Interviewer: What is the starting design, and how does it sit on its target?

The target is an addiction module antidote protein from Cupriavidus: MKISELKEFDAAEVLTDDESILHYLKLAFEEGNPREIQGALGAVVRARGLTALARDPDIEREALYIALSRDGNPDFATIMKVIGALGIKLVPAVA

The starting design is a 64-residue minibinder: MSREQMRIIARVRRVSRERDLEEIEEIIEETEELRERSTDPDDRQFYLALISHFYYLRRIAESQ

Backbone model:
């Protein structure tokens, strides 16, 4: 029996382009659930890998993985660093 | 992993390759319904990522 055929599907595997990533984050923010937003940012960081985040020398990949993990509790400054490193700008809108 | 999740994952490769607009619309609706019924945050995140990917595929198919 081959166990390797039971591979889990990671959300990061379908986030292959910037348009999908931006749309994914937009949907997560529209829901407004903080845990889901944190999880979405974690998946995007995993999907983009180190190359996308290497443009910001103040960002440590391992620290981001830990902060955005299931057990992480990132502060707002960390969240904004991730968003900025992804080239995304948050703009408030009336619901 | 639920039987419904496995069914959707099995379809992802075919939908990505064939880009049939009707099938893309169907899988979006099915995935949205699964997400609304789910209470597990990890499952909800998984479905949301799939929905975003399918919207991207829809835009590509519509631009052909």

Designer: It has three helices and no reliable placement on the target. All structures here are computed, so every effect on binding is a prediction, not a measurement. Mutations are always in the binder, and each mutant is compared with the parent, the best design so far.

Interviewer: What do p.Ile9Val and p.Arg59Lys do?

Designer: Ile9 is in helix 1 and Arg59 in helix 3, neither with a definite partner. Predicted binding is essentially unchanged, and the placement remains uncertain.

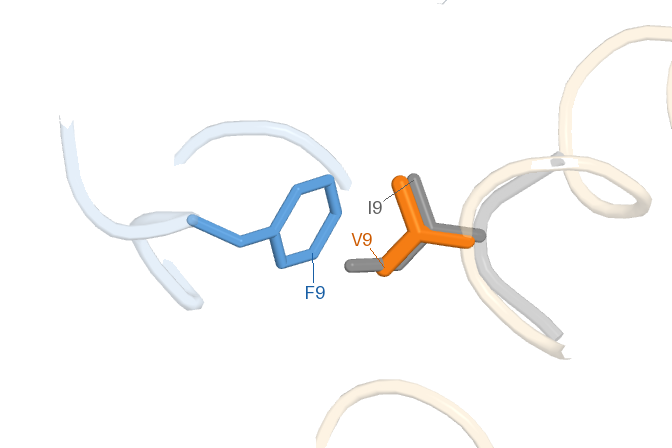
Binder p.Ile9Val with target Phe9, showing the old side chain in gray, the new one in orange and the target in blue. These views use one predicted model apiece and draw its polar contacts as dashes; some don't hold up in repeat predictions, and the text doesn't count them.

Interviewer: And p.Leu50Phe with p.Tyr55Phe?

Designer: Both sit in helix 3, without dependable contacts. The mutant ranks about level with the parent, and the phenylalanines bring no defined interface.

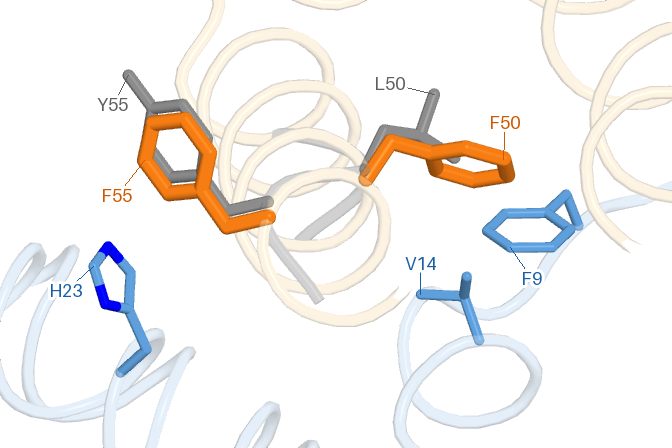
Binder p.Leu50Phe and p.Tyr55Phe with target Phe9, Val14 and His23.

Interviewer: What about p.Phe46Tyr, p.Leu48Met and p.His53Asp?

Designer: These helix 3 residues also lack clear partners. The ranking hardly moves, and the binder still has no settled position.

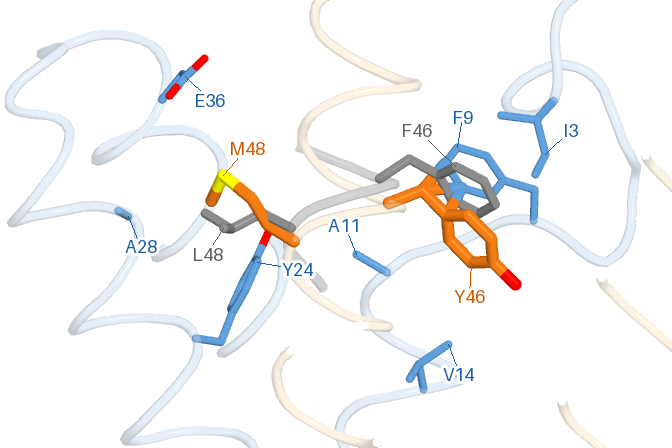
Binder p.Phe46Tyr and p.Leu48Met with target residues including Ile3, Phe9 and Tyr24.

Interviewer: Suppose p.Phe46Tyr comes with p.His53Ala and p.Tyr56Trp.

Designer: Again these are in helix 3, with no contacts to trust. This mutant ranks lower. Its placement is too uncertain to explain why.

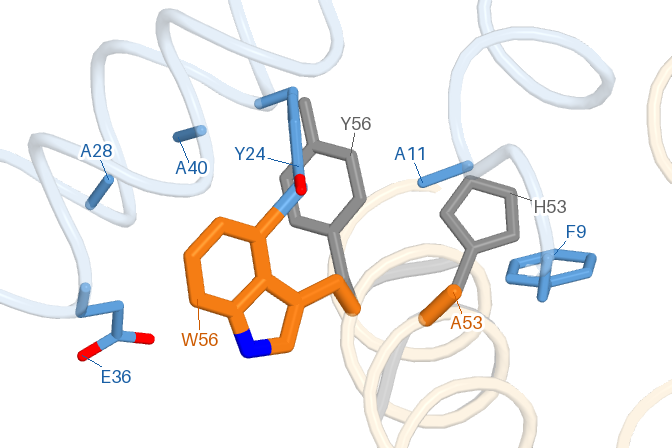
Binder p.Tyr56Trp and p.His53Ala, with the old binder laid onto the new pose, among target residues including Phe9, Tyr24 and Ala28.

Interviewer: How do p.Gln5Tyr and p.Tyr55Trp fare?

Designer: Neither Gln5 in helix 1 nor Tyr55 in helix 3 has an assignable contact. Predicted binding is greatly improved, and this becomes the parent. The binder now has a defined pose, with Tyr5 against target Ile3 and Trp55 against target His23. Larger aromatic surfaces may help seat both helices, though neither mutation can be credited alone.

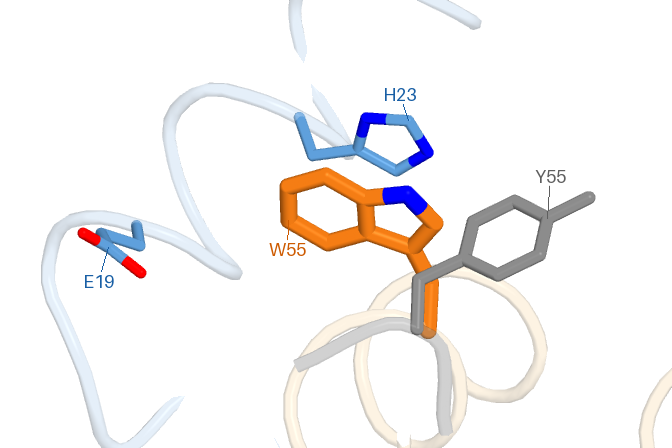
Binder p.Tyr55Trp with target Glu19 and His23.

Interviewer: What happens with p.Asp43Gln and p.Arg59Phe?

Designer: Early in helix 3, Asp43 touches target Ile3 and hydrogen-bonds to the side chain and backbone of target Ser4. At the far end, Arg59 forms a salt bridge with target Glu19. The mutant ranks lower. Neither replacement holds a contact, and binder Tyr56 loses its hydrogen bond to target Asp17. Removing the charges may loosen the helix, but the two effects cannot be separated.

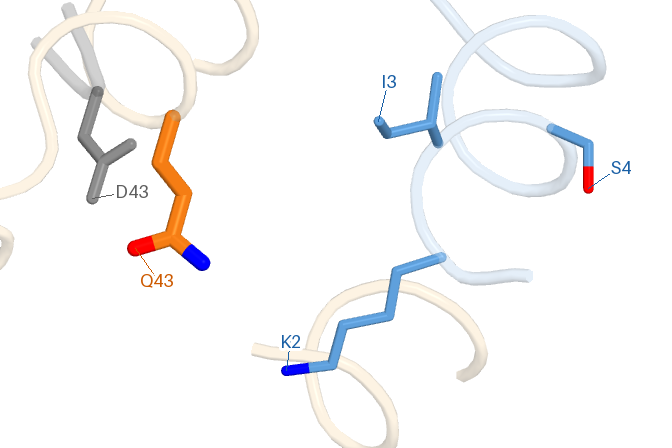
Binder p.Asp43Gln with target Lys2, Ile3 and Ser4.

Interviewer: And p.Gln45Glu, p.Phe46Val and p.Ser52Ala?

Designer: All lie in helix 3. Gln45 hydrogen-bonds to target Tyr24 and Gly39, and Phe46 rests on target Ile3, Phe9 and Ala11. Ser52 meets target His23 and Tyr24, hydrogen-bonding to the latter's backbone. The mutant ranks higher, so all three carry forward.

Glu45 forms salt bridges with target Arg46 and Arg70, Val46 fits against target Ile3, Ser4 and Phe9, and Ala52 keeps the serine's packing partners. Charge pairing plausibly helps, as might closer seating of the helix, since binder Ala49 now reaches target Val14.

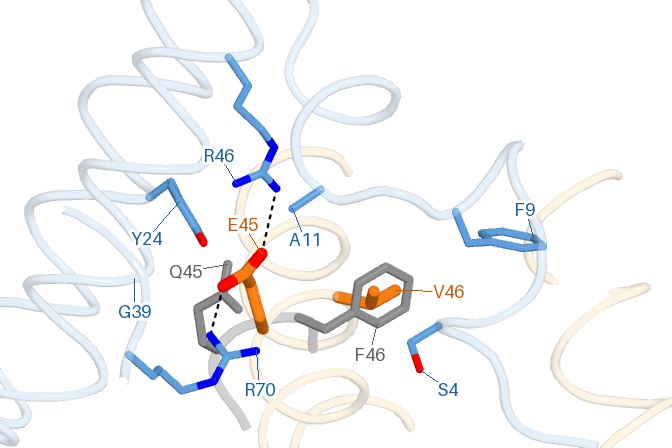
Binder p.Gln45Glu and p.Phe46Val with target residues including Phe9, Arg46 and Arg70.

Interviewer: What comes of p.Glu45Arg, p.Leu48Ile and p.Ala49Val?

Designer: Glu45 holds those salt bridges. In mid-helix, Leu48 lies on target Tyr24, Leu27 and Ala28, while Ala49 nestles among target Ala11, Val14, Leu15 and Tyr24. Predicted binding is sharply reduced, and no reliable pose survives. The target's arginines probably repel Arg45, and beta-branched side chains may fit this hydrophobic patch poorly.

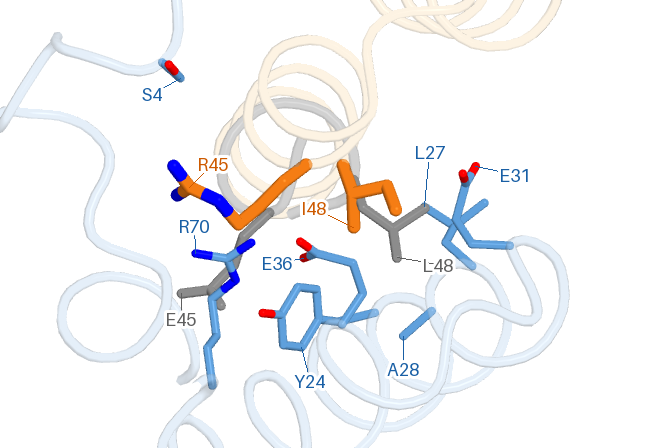
Binder p.Glu45Arg and p.Leu48Ile with target residues including Tyr24, Leu27 and Arg70.

Interviewer: How about p.Ile9Phe with p.Val46Ala?

Designer: Ile9 touches target Leu6 and Phe9, and Val46 touches target Ile3, Ser4 and Phe9. The pair ranks lower. The binder shifts, its new phenylalanine meeting target Glu8 and Phe9 while Ala46 retains only target Ile3. Salt bridges from binder Arg13 to target Glu8 and binder Arg35 to target Glu31 disappear. Redistributing bulk seems to spoil the fit around the target's N-terminal segment.

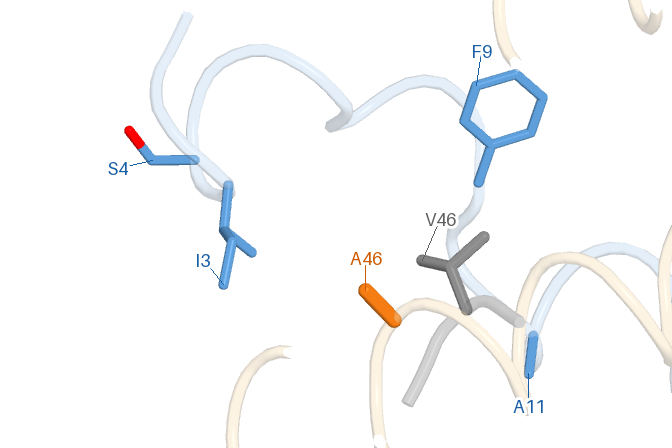
Binder p.Val46Ala with target Ile3, Ser4, Phe9 and Ala11.

Interviewer: What of p.Asp43Glu, p.Arg44Met and p.Ala49Ile?

Designer: Asp43 hydrogen-bonds to target Ser4, Arg44 pairs with target Glu31 and Glu36, and Ala49 occupies its hydrophobic niche. This mutant ranks far lower. The pose moves, Glu43 and Met44 have no stable partners, and Ile49 contacts target Phe9, Leu15 and Tyr24. Lost salt bridges and crowding at position 49 are both plausible causes.

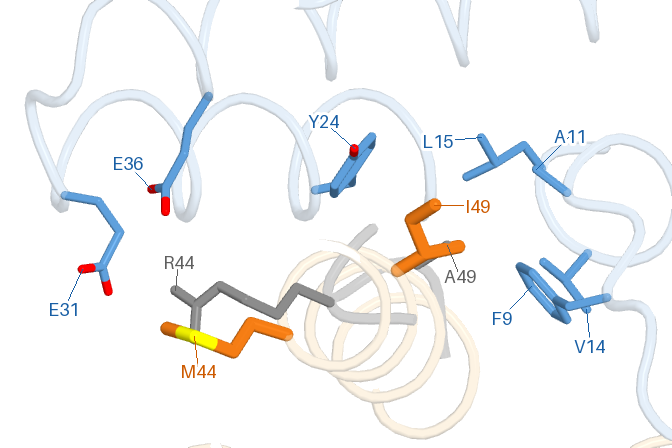
Binder p.Ala49Ile and p.Arg44Met with target residues including Leu15, Tyr24, Glu31 and Glu36.

Interviewer: And p.Tyr5Phe, p.Val12Ala and p.Glu45Gln?

Designer: In helix 1, Tyr5 lies against target Met1 and Lys2, and Val12 against target Phe9. Glu45 pairs with target Arg46 and Arg70. Predicted binding is reduced. Phe5 only grazes target Phe9, Ala12 loses steady contact, and Gln45 hydrogen-bonds to the backbone of target Gly39. A neutral amide may be a poor substitute for the acid, although thinner packing could matter too.

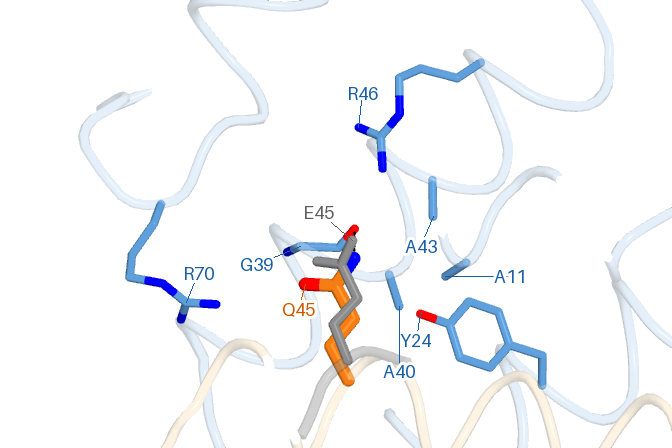
Binder p.Glu45Gln with target residues including Gly39, Arg46 and Arg70.

Interviewer: What follows from p.Asp40Met and p.Trp55Asn?

Designer: Asp40, in the loop before helix 3, forms a salt bridge with target Lys2. Trp55 covers target Glu19 and His23. The result ranks lower than the parent. Met40 finds no lasting partner, Asn55 just brushes target His23, and some helix 1 contacts go. The cost probably reflects the missing charge pair, the missing ring surface, or both.

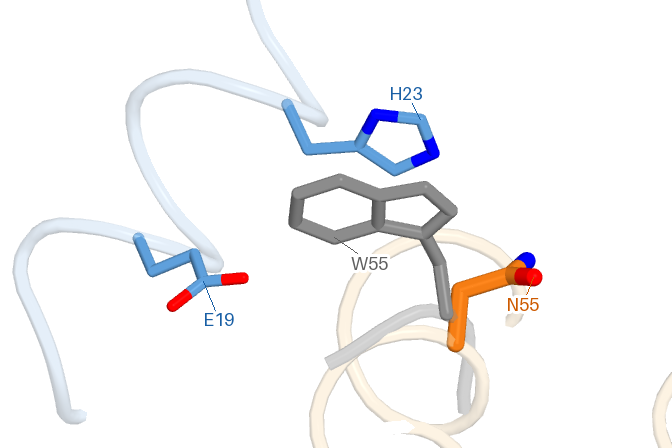
Binder p.Trp55Asn with target Glu19 and His23.

Interviewer: What does p.Tyr56Phe do alone?

Designer: Tyr56, late in helix 3, sits against target Asp17, Glu19 and Ser20. With its hydroxyl gone, predicted binding is reduced. Phe56 contacts target Val14 instead, and the binder shifts. The hydroxyl likely suits that polar patch, whereas a bare ring prefers hydrophobic neighbors.

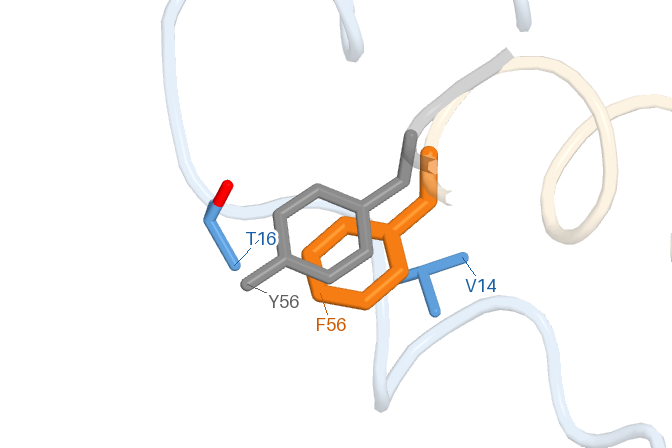
Binder p.Tyr56Phe, with the old binder laid onto the new pose, beside target Val14 and Thr16.

Interviewer: And p.Ile51Arg?

Designer: Ile51, in helix 3, scarcely reaches target Leu27. The mutant ranks higher and becomes the parent. Arg51 rests against that leucine with no new salt bridge, so the benefit may come from the reach of its long aliphatic stem. Binder Glu45 also ends up near the like-charged target Asp10, apparently a tolerable cost.

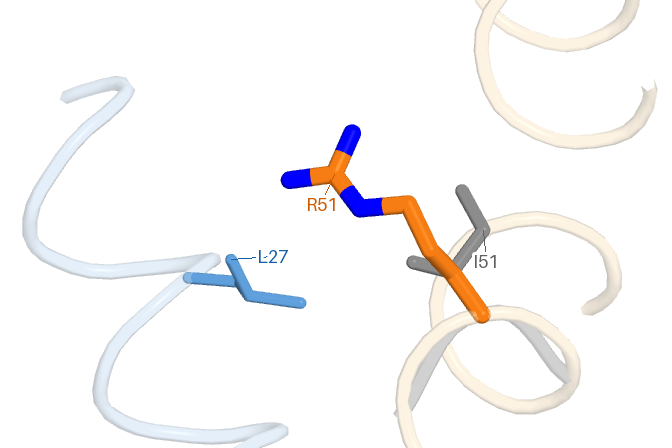
Binder p.Ile51Arg with target Leu27.

Interviewer: How does p.Glu45Lys compare?

Designer: In this parent, Glu45 sits near target Asp10, touches target Ala11 and pairs with target Arg46. Predicted binding is greatly reduced. Lys45 meets target Gly39 and lies close to target Arg46, while helix 1 loses some packing. Attraction has probably become repulsion, which agrees with the lower ranks of mutants carrying arginine or glutamine here.

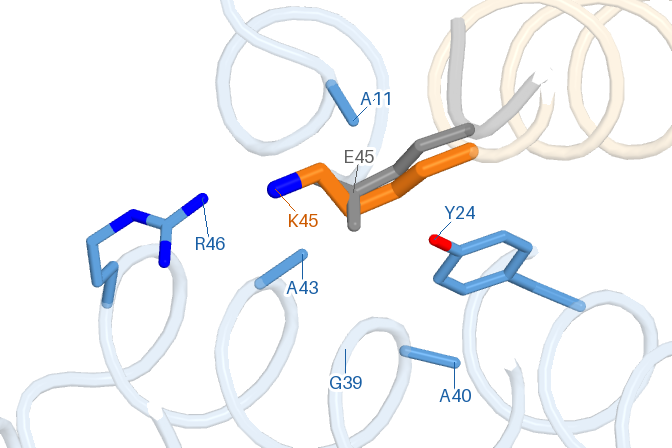
Binder p.Glu45Lys with target residues including Ala11, Gly39 and Arg46.

Interviewer: What about p.Ile9Val, p.Trp55Leu and p.Arg59His?

Designer: Ile9 now contacts target Ile3, Leu6 and Phe9. Trp55 covers target Glu19 and His23, and Arg59 pairs with that glutamate. The combination ranks much lower. Val9 keeps only target Phe9, Leu55 skims target Leu27, and His59 hardly meets target Glu19. Binder Tyr56 also loses its hydrogen bond to target Asp17. The smaller side chains may leave gaps in several places at once.

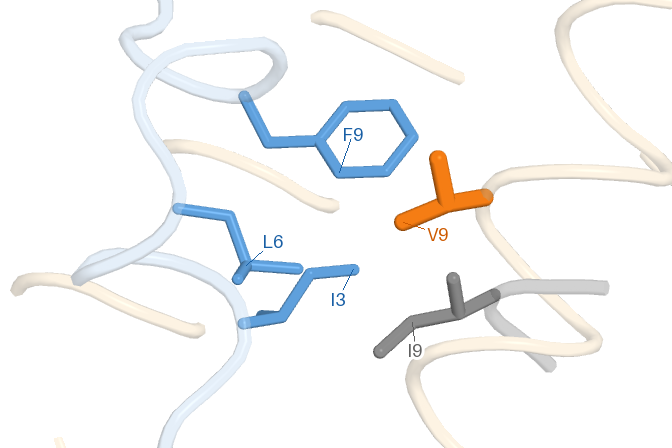
Binder p.Ile9Val with target Ile3, Leu6 and Phe9.

Interviewer: And p.Tyr5Asp with p.His53Met?

Designer: Tyr5 lies along target Met1, Lys2 and Ile3, and His53 touches target Val14. There is no appreciable change in rank, so the parent stays. Asp5 makes only glancing contact with target Met1, while Met53 keeps target Val14. The tyrosine's packing seems dispensable here, unless methionine compensates.

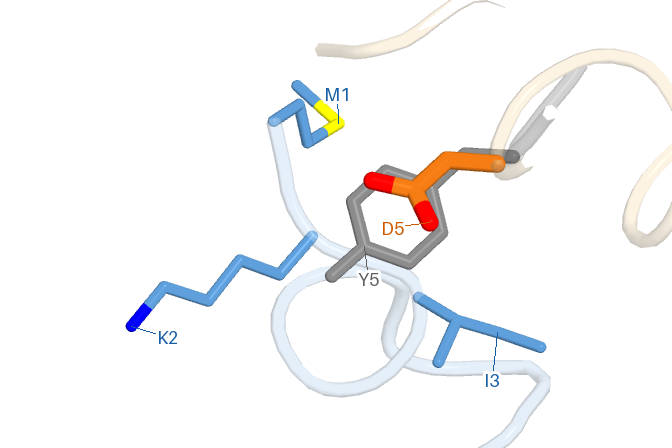
Binder p.Tyr5Asp with target Met1, Lys2 and Ile3.

Interviewer: What does p.Asp43Glu do by itself?

Designer: Asp43 touches target Ile3 and hydrogen-bonds to target Ser4. Predicted binding is about unchanged, and the parent is kept. Glu43 holds no steady contact, but binder Met6 gains target Leu6 and Lys7. Those hydrogen bonds thus appear replaceable, which suggests the earlier drop involving this mutation owes more to its companions at 44 and 49.

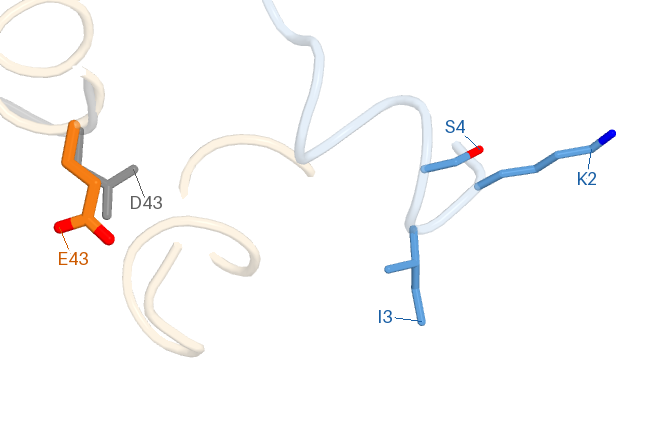
Binder p.Asp43Glu with target Lys2, Ile3 and Ser4.

Interviewer: Which design ranks highest overall?

Designer: The one carrying p.Gln5Tyr, p.Gln45Glu, p.Phe46Val, p.Ile51Arg, p.Ser52Ala and p.Tyr55Trp. It ranks far higher than the start, with a confidently predicted interface.

Its sequence is: MSREYMRIIARVRRVSRERDLEEIEEIIEETEELRERSTDPDDREVYLALRAHFWYLRRIAESQ

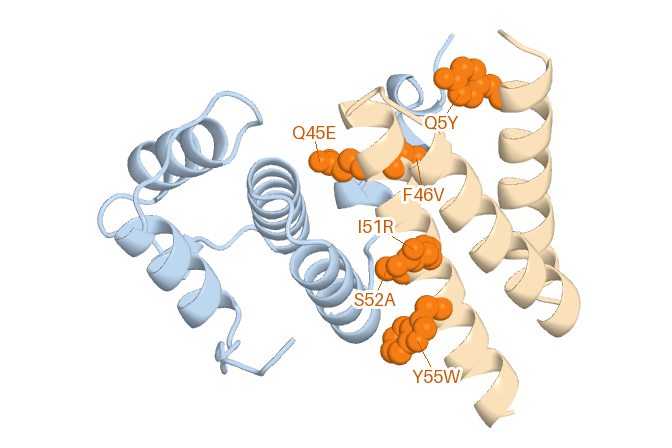
The whole complex, with the target in pale blue, the binder in pale orange and side chains that differ from the start as orange spheres.

Interviewer: So what does this target want from a binder?

Designer: The predictions favor helix 3 as the main contact surface, with binder Ile9 and Val12 adding cover over target Phe9. Single mutations give the clearest preferences: an acid at 45 facing target Arg46, tyrosine at 56 beside target Asp17, and a long side chain such as arginine at 51 reaching target Leu27.

Combined mutations suggest, less certainly, a compact hydrophobic center of Val46, Leu48, Ala49 and Ala52, with the broad ring of Trp55 on target His23. Around it, the models favor complementary charges: Asp40 for target Lys2, Arg44 for target Glu31 and Glu36, and Arg59 for target Glu19. Binder positions 5, 43 and 53 tolerate some change.

Above all, the predictions argue against a positive charge at 45. They also disfavor removing the hydroxyl at 56 and, more tentatively, adding bulk at 49, shrinking 55 or stripping away the surrounding salt bridges.